Scientist: The target is an anti-sigma factor antagonist from an Aeromonadales bacterium: MGISVNISGDKKTATIKVNGRFDFSLHNEFRKSYKDVDMTSGQYLVDLSGTDYLDSSALGMLLLLKEQADSQSCSVKLTGFTDEIKEILVIASFDKIFTLG

The starting binder is a nanobody: QVQLVESGGGVVQTGDSLMLSCTVSGHISSDFALGWFRQTPRKQREFVAAIIVQIDTIIYGNSVKGRFTVSRDNAKNMVYLRMNSLKPEDTAVYFCAVLIFRRDSSGGTHARRYWGQGTQVTVSS

Backbone model:
């Protein structure tokens, strides 16, 4: 499976781990990982350590998560990415939209 | 070779509307994203909006949400930014951009971003 999710015991952190290719094939699974998360003033942590590939669909999926997080007063942090993926994120100006860790 | 040309900038008053256009030409792969950014002399380039075609989604930056809209005319290879309720803080050079994804020969992923030359929008109080 491409997506795993873990909600911390205090319900302040939702960790979404992406495994394999981060592309359109994960669209439904990625949305399911956060759509029902009931969190206020917390953090979404997107762990990209299991992927070495992303495309325009992946960027869109991350932006949709950001939209929900904003409505919940939550932050979104992207972490674990390779240098190649970091360069794509920076080229897309995601360092201005997300926290990159 | 990909080229982007913005047009439609100008000087307007607070509260006015303005529509920017971007013509996208050249060979673009099927995996791309289109967007608008803006730049003032004293700040880094700020995200305004993006279209992610594969998931049929348009995303706006918080500072423009509710006031700006993006649309696309695929037949004309045109991208538009309609700006309503303009404020002096919207004064900037507006750039359209395309981000094109491809795989290299080793199977790695990379992206290349192309910018237009920009069009100036000035909003007077």
């Amino acid at each position: 499976m491409g997506i795993s999710v873990n909600i911390s015991g205090d319900k302040k952190t939702a960790t979404i781990k992406v495994n394999g290719r981060f592309d359109f094939s994960l669209h439904n699974e990625f949305r399911k990982s956060y759509k029902d998360v009931d969190m206020t003033s917390g953090q979404y942590l997107v762990d990209l350590s299991g992927t070495d590939y992303l495309d325009s669909s992946a960027l869109g999926m991350l932006l949709l998560l950001k939209e929900q997080a904003d409505s919940q007063s939550c932050s979104v942090k992207l972490t674990g990415f390779t240098d190649e993926i970091k360069e794509i994120l920076v080229i897309a100006s995601f360092d201005k939209i997300f926290t990159l860790g | 070779q990909v080229q982007l040309v913005e047009s439609g900038g100008g000087v307007v008053q607070t509260g006015d509307s303005l529509m920017l256009s971007c013509t996208v030409s050249g060979h673009i792969s099927s995996d791309f994203a289109l967007g608008w950014f803006r730049q003032t002399p004293r700040k880094q380039r700020e995200f305004v909006a993006a279209i992610i075609v594969q998931i049929d989604t348009i995303i706006y930056g918080n500072s423009v949400k509710g006031r700006f809209t993006v649309s696309r005319d695929n037949a004309k290879n045109m991208v538009y930014l309609r700006m309503n309720s303009l404020k002096p803080e919207d004064t900037a050079v507006y750039f359209c951009a395309v981000l094109i994804f491809r795989r290299d020969s080793s199977g790695g992923t990379h992206a290349r971003r192309y910018w237009g030359q920009g069009t100036q929008v000035t909003v007077s109080s």

Where do they meet?

Colleague: At a largely helical target surface, with hydrophobic residues such as F24, L59, L64 and I88, a polar stretch from D55 to S57, and acidic E84 and E87. Numbering is sequential along each chain, rather than by an antibody scheme. All structures and binding effects here are computed, not measured.

Scientist: Binder D31 hydrogen-bonds to target S56, including its backbone, but lies near the like charge of target D55. Would a variant with D to Q at position 31 bind weaker or stronger?

Colleague: Much weaker, most likely. No reliable binding arrangement emerges. Those hydrogen bonds may matter more than relief from repulsion.

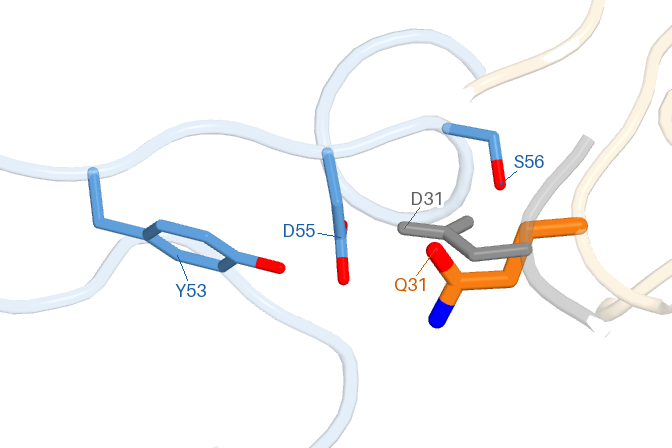
D to Q at position 31, with the old side chain gray, the new one orange, and target Y53, D55 and S56 blue. In every panel, a dashed line is a polar contact in that particular model; only those that persist from model to model count as bonds in the text.

Scientist: Take D to G at position 31, T to S at 57 and T to V at 109. The originals touch target S56, L64 and Y53, respectively. Should we expect improvement?

Colleague: No, expect a decline. The binder's placement becomes uncertain. Glycine cannot supply aspartate's side-chain bonds, though any of these replacements could contribute.

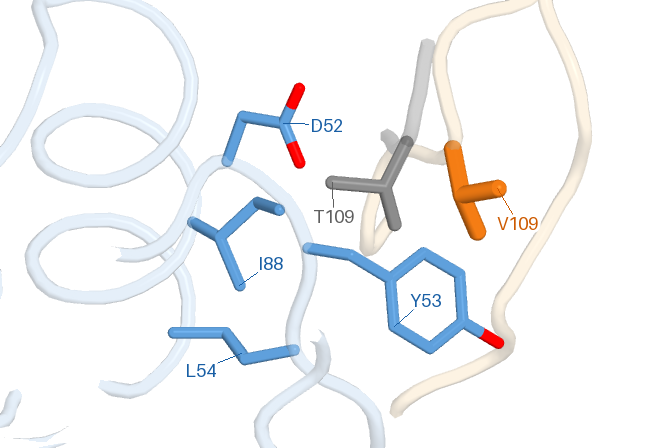
T to V at position 109, overlaid on the earlier design's pose, near target Y53, L54 and I88.

Scientist: Binder F32 grazes target S56, I59 rests against target L63 and L64, and F101 against target D55, S56, L59 and I88. Any penalty from F to W at position 32, I to L at 59 and F to Q at 101?

Colleague: Yes, a predicted penalty, with no clear docking. Glutamine may suit the ring's partly hydrophobic surroundings poorly, but its effect isn't isolated.

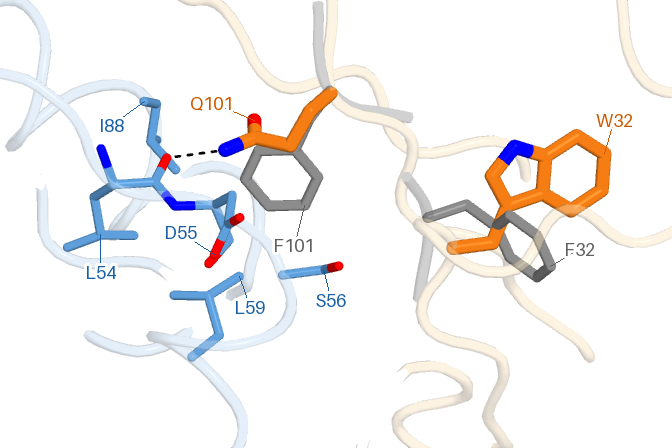
F to Q at position 101 and F to W at 32, near target S56, L59 and I88.

Scientist: Would D to E at position 31, lengthening the acid that bonds to target S56, compromise the hold?

Colleague: Yes, it likely would. The complex is poorly defined. Since the charge is preserved, aspartate's shorter reach seems to matter.

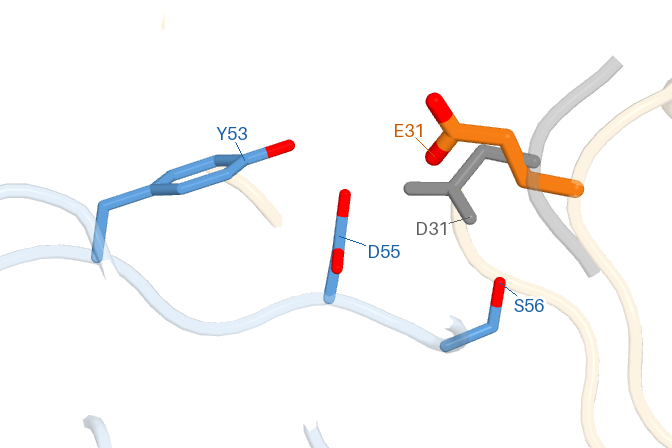
D to E at position 31, beside target Y53, D55 and S56.

Scientist: What about D to R at position 31 with T to I at 109, where the originals meet target S56 and Y53? Weaker or stronger?

Colleague: Far weaker, most likely, with no dependable pose. Arginine could in principle attract target D55, but its bulk may not fit.

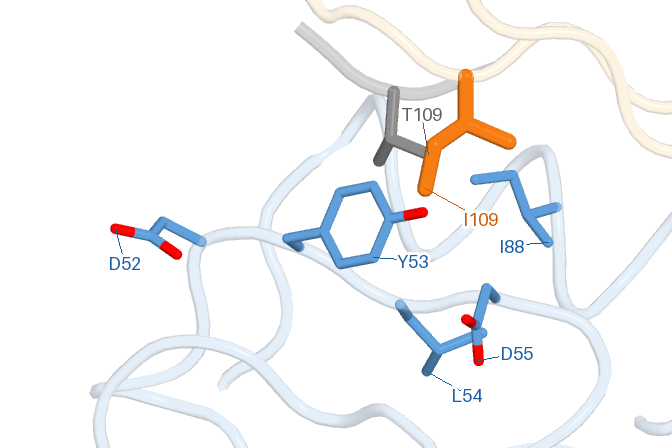
T to I at position 109, near target Y53, L54 and I88.

Scientist: Should F to V at position 32 help, given that the ring only brushes target S56?

Colleague: Yes, improvement is expected, and this becomes the working design. The backbone of V32 hydrogen-bonds to target S56, which binder I52 now also touches, although binder R113 loses its packing against target I91. A smaller side chain may let the loop settle closer.

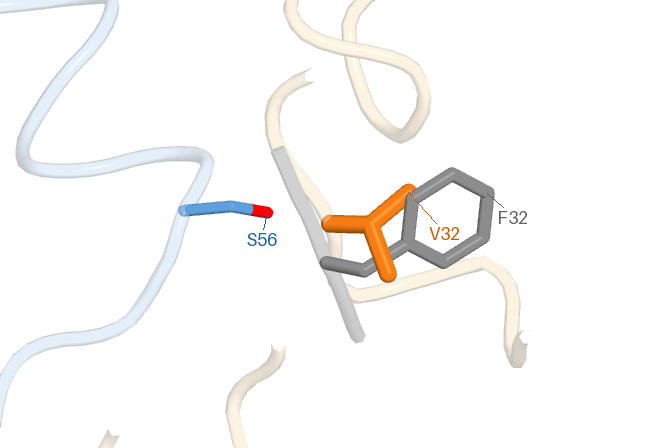
F to V at position 32, beside target S56.

Scientist: Any penalty from D to S at position 31, T to V at 57 and T to R at 109, whose present partners are target S56, L64 and Y53?

Colleague: Yes, a large one is predicted. The pose is too uncertain to explain it, though losing aspartate is again a suspect.

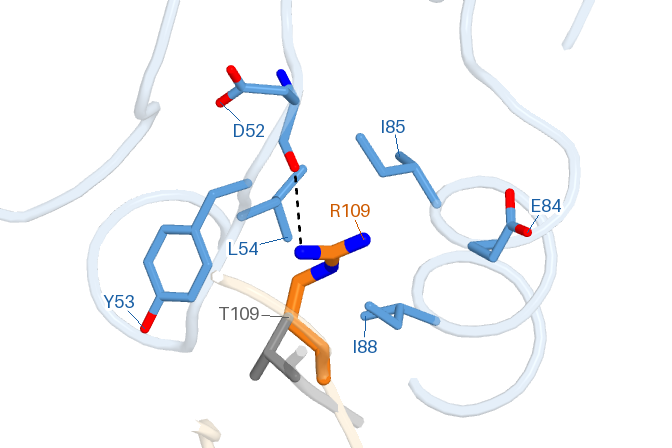
T to R at position 109, near target Y53, E84 and I88.

Scientist: Binder D31 bonds to target S56, I55 touches target F24, S57 and G60, and I59 meets target L63 and L64. Would D to H at position 31, I to L at 55 and I to V at 59 compromise the hold?

Colleague: Yes, a looser hold is expected. H31 finds no lasting partner, and binder I52 leaves target S56. L55 touches target F24, H27 and G60, while V59 keeps both leucines, so position 31 seems the likeliest cause.

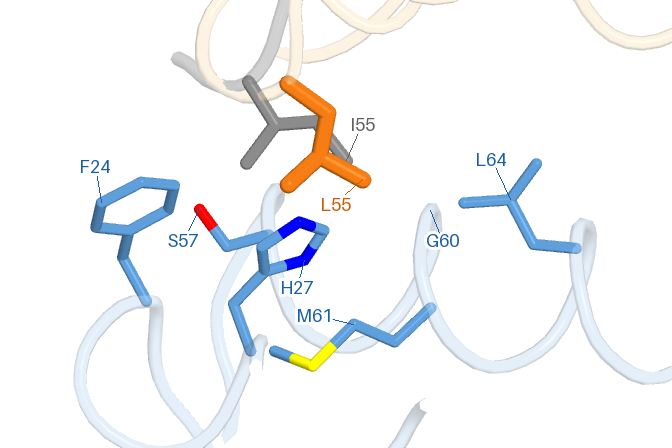
I to L at position 55, near target F24, H27, S57 and G60.

Scientist: Binder Q54 hydrogen-bonds to target S57 and, like D31, to target S56. Is a variant with D to S at position 31 and Q to D at 54 weaker or stronger?

Colleague: Much weaker in the prediction, without a trustworthy placement. It may both sacrifice the bonds at 31 and bring a new acid near target D55.

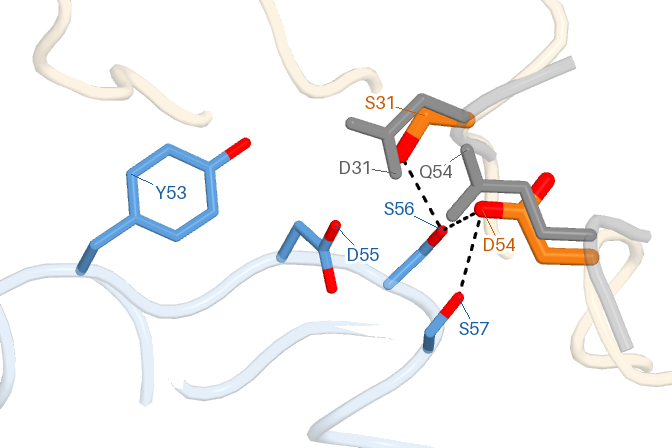
Q to D at position 54 and D to S at 31, near target D55, S56 and S57.

Scientist: Binder I52 lies against target S56 and G60. Should we expect improvement from I to G at position 52?

Colleague: No, expect a steep decline. No convincing complex forms. Target G60 has no side chain, so the binder probably has to supply the bulk there.

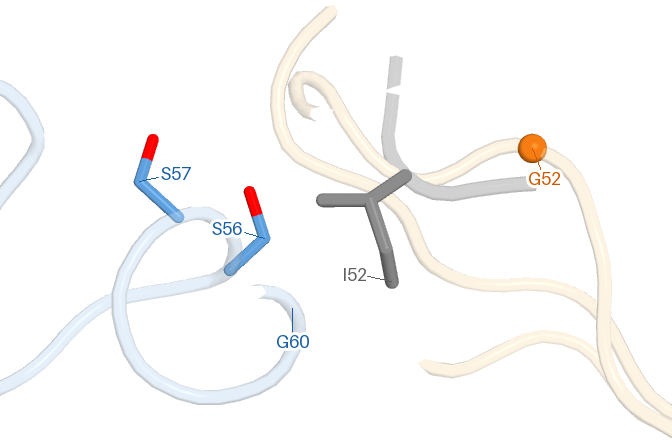
I to G at position 52, facing target S56, S57 and G60.

Scientist: Binder F101 covers target L54, D55, S56, L59 and I88, and T109 touches target Y53. Any penalty from F to P at position 101 with T to G at 109?

Colleague: Yes, a heavy predicted penalty, and the docking is unresolved. Both replacements remove packing surface and could reshape the CDR3 loop.

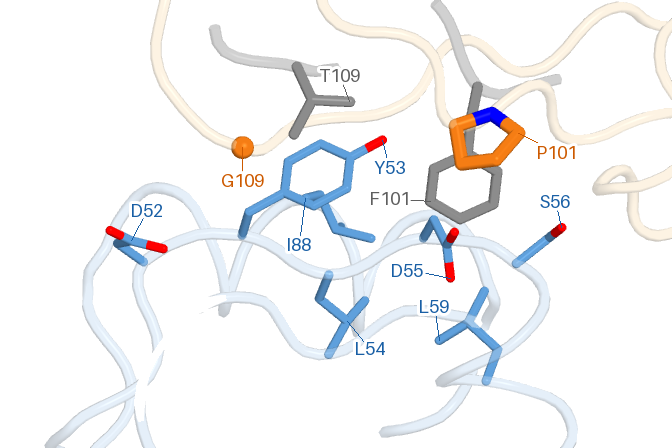
F to P at position 101 and T to G at 109, near target Y53, L59 and I88.

Scientist: Would G to R at position 108, T to Q at 109 and H to R at 110 compromise the hold? Only T109 has a steady partner, target Y53.

Colleague: Unlikely; the hold is predicted to tighten, and all three join the working design. R108 packs against target E84 and forms a salt bridge with it, while R110 pairs with target E87. Q109 keeps the packing on target Y53 and hydrogen-bonds to it and to the target's L54 backbone. Matching charges and added bonds plausibly help, though their shares can't be separated.

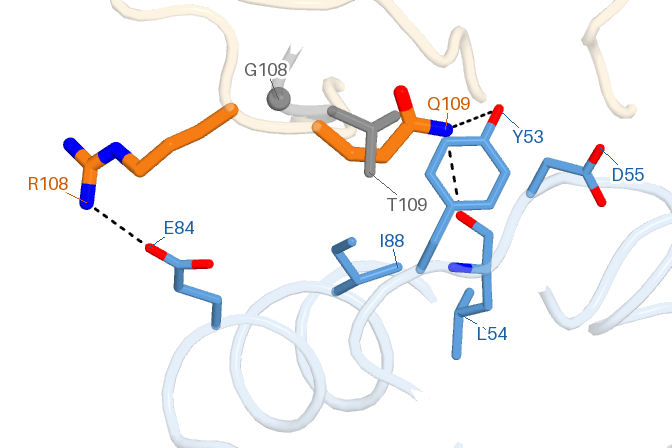
T to Q at position 109 and G to R at 108, near target Y53, L54 and E84.

Scientist: Does F to L at position 101, replacing the ring over target L54, D55, S56, L59 and I88, make binding weaker or stronger?

Colleague: Weaker, most likely. Leucine keeps those partners except S56. Other contacts shift both ways, with hydrogen bonds to target S57 and Y53 lost. The ring probably fills this space better.

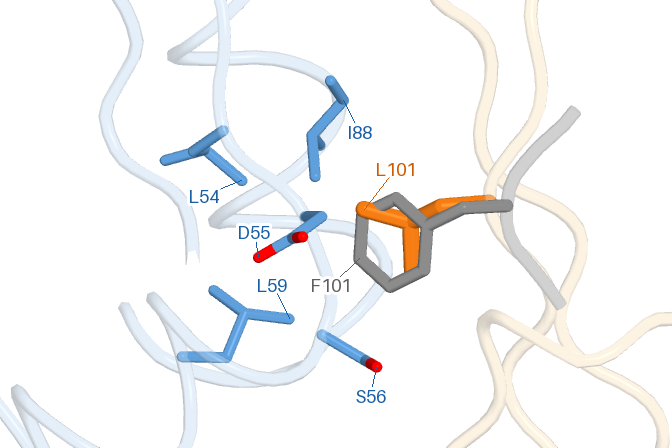
F to L at position 101, among target L54, S56, L59 and I88.

Scientist: Should I to L at position 52, against target S56 and G60, improve the binder?

Colleague: No, expect a large decline. Leucine keeps only G60. Despite some new contacts elsewhere, binder I55 and T57 lose packing and Q109 loses its bond to target Y53. Isoleucine's branching near the backbone may seat the whole loop.

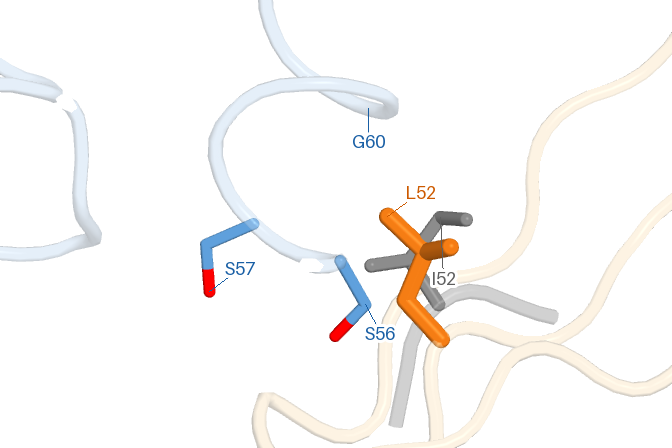
I to L at position 52, facing target S56, S57 and G60.

Scientist: Binder S29 has no regular contact, and Q54 bonds to target S57. Any penalty from S to G at position 29 with Q to K at 54?

Colleague: None; it's a predicted bonus, and both enter the working design. K54 forms a salt bridge with target D55, G29 stays uninvolved, and binder R108 loses its packing on target E84. The new charge pair is the likelier explanation, although glycine could help indirectly.

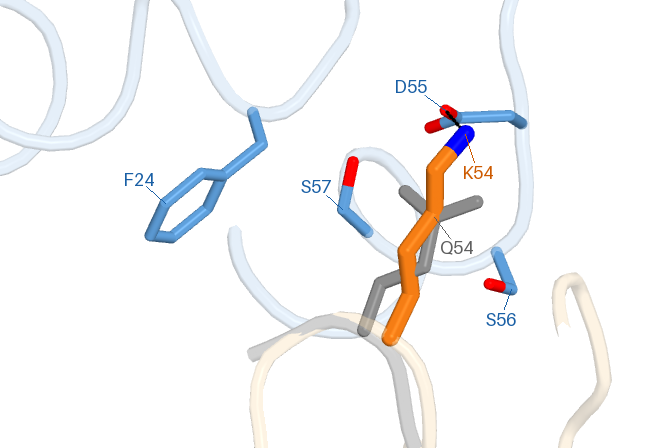
Q to K at position 54, near target F24, D55 and S57.

Scientist: Would D to L at position 31, the residue bonded to target S56, compromise the hold?

Colleague: Yes, severely, according to the prediction, which yields no settled pose. Leucine is roughly aspartate's shape, but its side chain cannot hydrogen-bond, which again suggests those bonds matter.

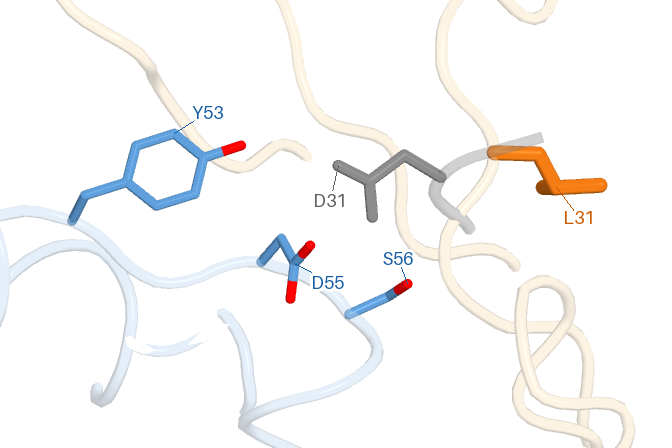
D to L at position 31, overlaid on the earlier design's pose, beside target Y53, D55 and S56.

Scientist: Binder R113 hydrogen-bonds to the target backbone at I91 and A92. Would R to M at position 113 bind weaker or stronger?

Colleague: Probably neither; they're predicted to be roughly equal, so arginine stays. Methionine rests on target A92, and binder F37 and F47 gain target S93 and I97, while binder R103 leaves target Y53. New packing may offset the losses.

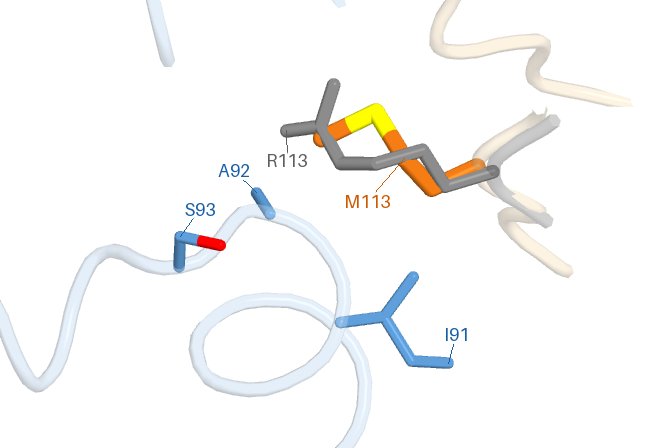
R to M at position 113, beside target I91, A92 and S93.

Scientist: Binder A33 skims target S56, and I55 sits against target F24 and S57. Should A to Y at position 33 with I to Q at 55 help?

Colleague: No, expect a sharp decline. Y33 only brushes target S56, L59 and L63, and Q55 keeps just F24. Elsewhere some packing appears, but hydrogen bonds to target Y53 and A92 vanish. Crowding by tyrosine or glutamine's polarity could be responsible.

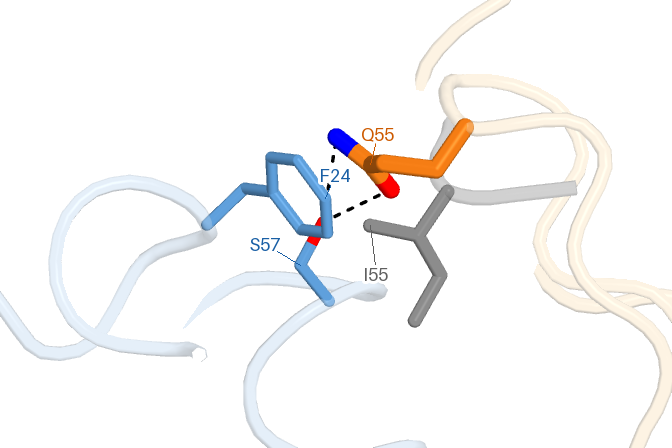
I to Q at position 55, near target F24 and S57.

Scientist: Any penalty from K to S at position 54, where lysine pairs with target D55?

Colleague: Yes, a penalty is predicted. Serine hydrogen-bonds to target S56 and S57, and binder R108 regains packing on target E84, but the salt bridge appears to be worth more.

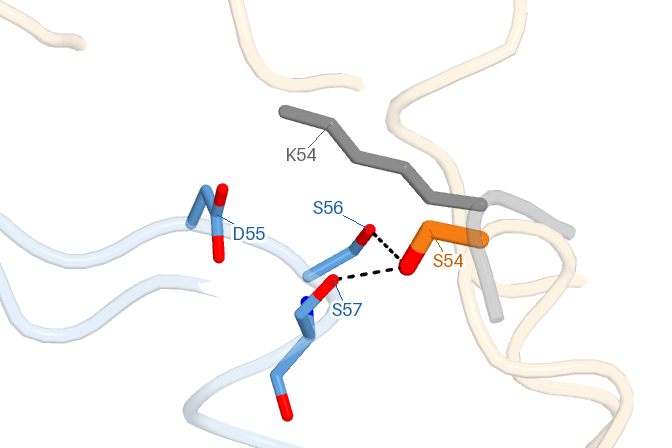
K to S at position 54, beside target D55, S56 and S57.

Scientist: Which design comes out best overall?

Colleague: The one carrying G29, V32, K54, R108, Q109 and R110: QVQLVESGGGVVQTGDSLMLSCTVSGHIGSDVALGWFRQTPRKQREFVAAIIVKIDTIIYGNSVKGRFTVSRDNAKNMVYLRMNSLKPEDTAVYFCAVLIFRRDSSGRQRARRYWGQGTQVTVSS

It is predicted to bind far better than the start, with moderate confidence in the modelled interface.

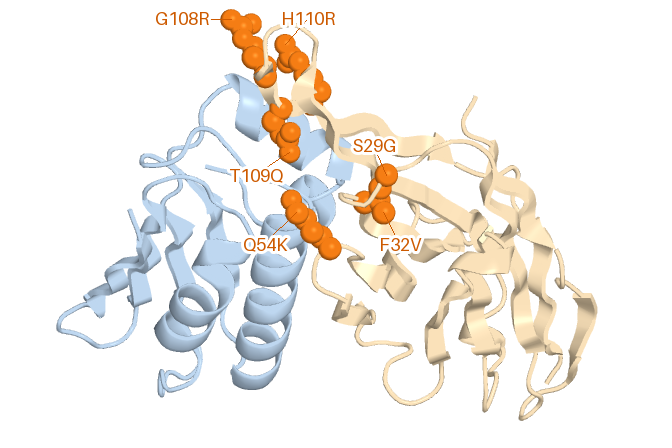
The final complex, with the target pale blue, the binder pale orange, and side chains that differ from the start as orange spheres.

Scientist: So what does this target want from a binder?

Colleague: The predictions favor a closely fitted center around target S56: binder D31 for hydrogen bonds, I52 for branched hydrophobic bulk, F101 for broad aromatic packing, and valine over phenylalanine at 32. Binder I55 and I59 cover hydrophobic target F24, L63 and L64, though neither is varied alone.

Around that center, they favor positive side chains facing the target's acids, with binder K54, R108 and R110 meeting target D55, E84 and E87, and polar Q109 bonding to target Y53. Those gains come from grouped replacements. Position 113 accepts arginine or methionine.

They argue against replacing binder D31 despite its acidic neighbor, giving up the lysine at 54, or assuming that a similar side chain will do: even glutamate at 31 and leucine at 52 or 101 weaken predicted binding.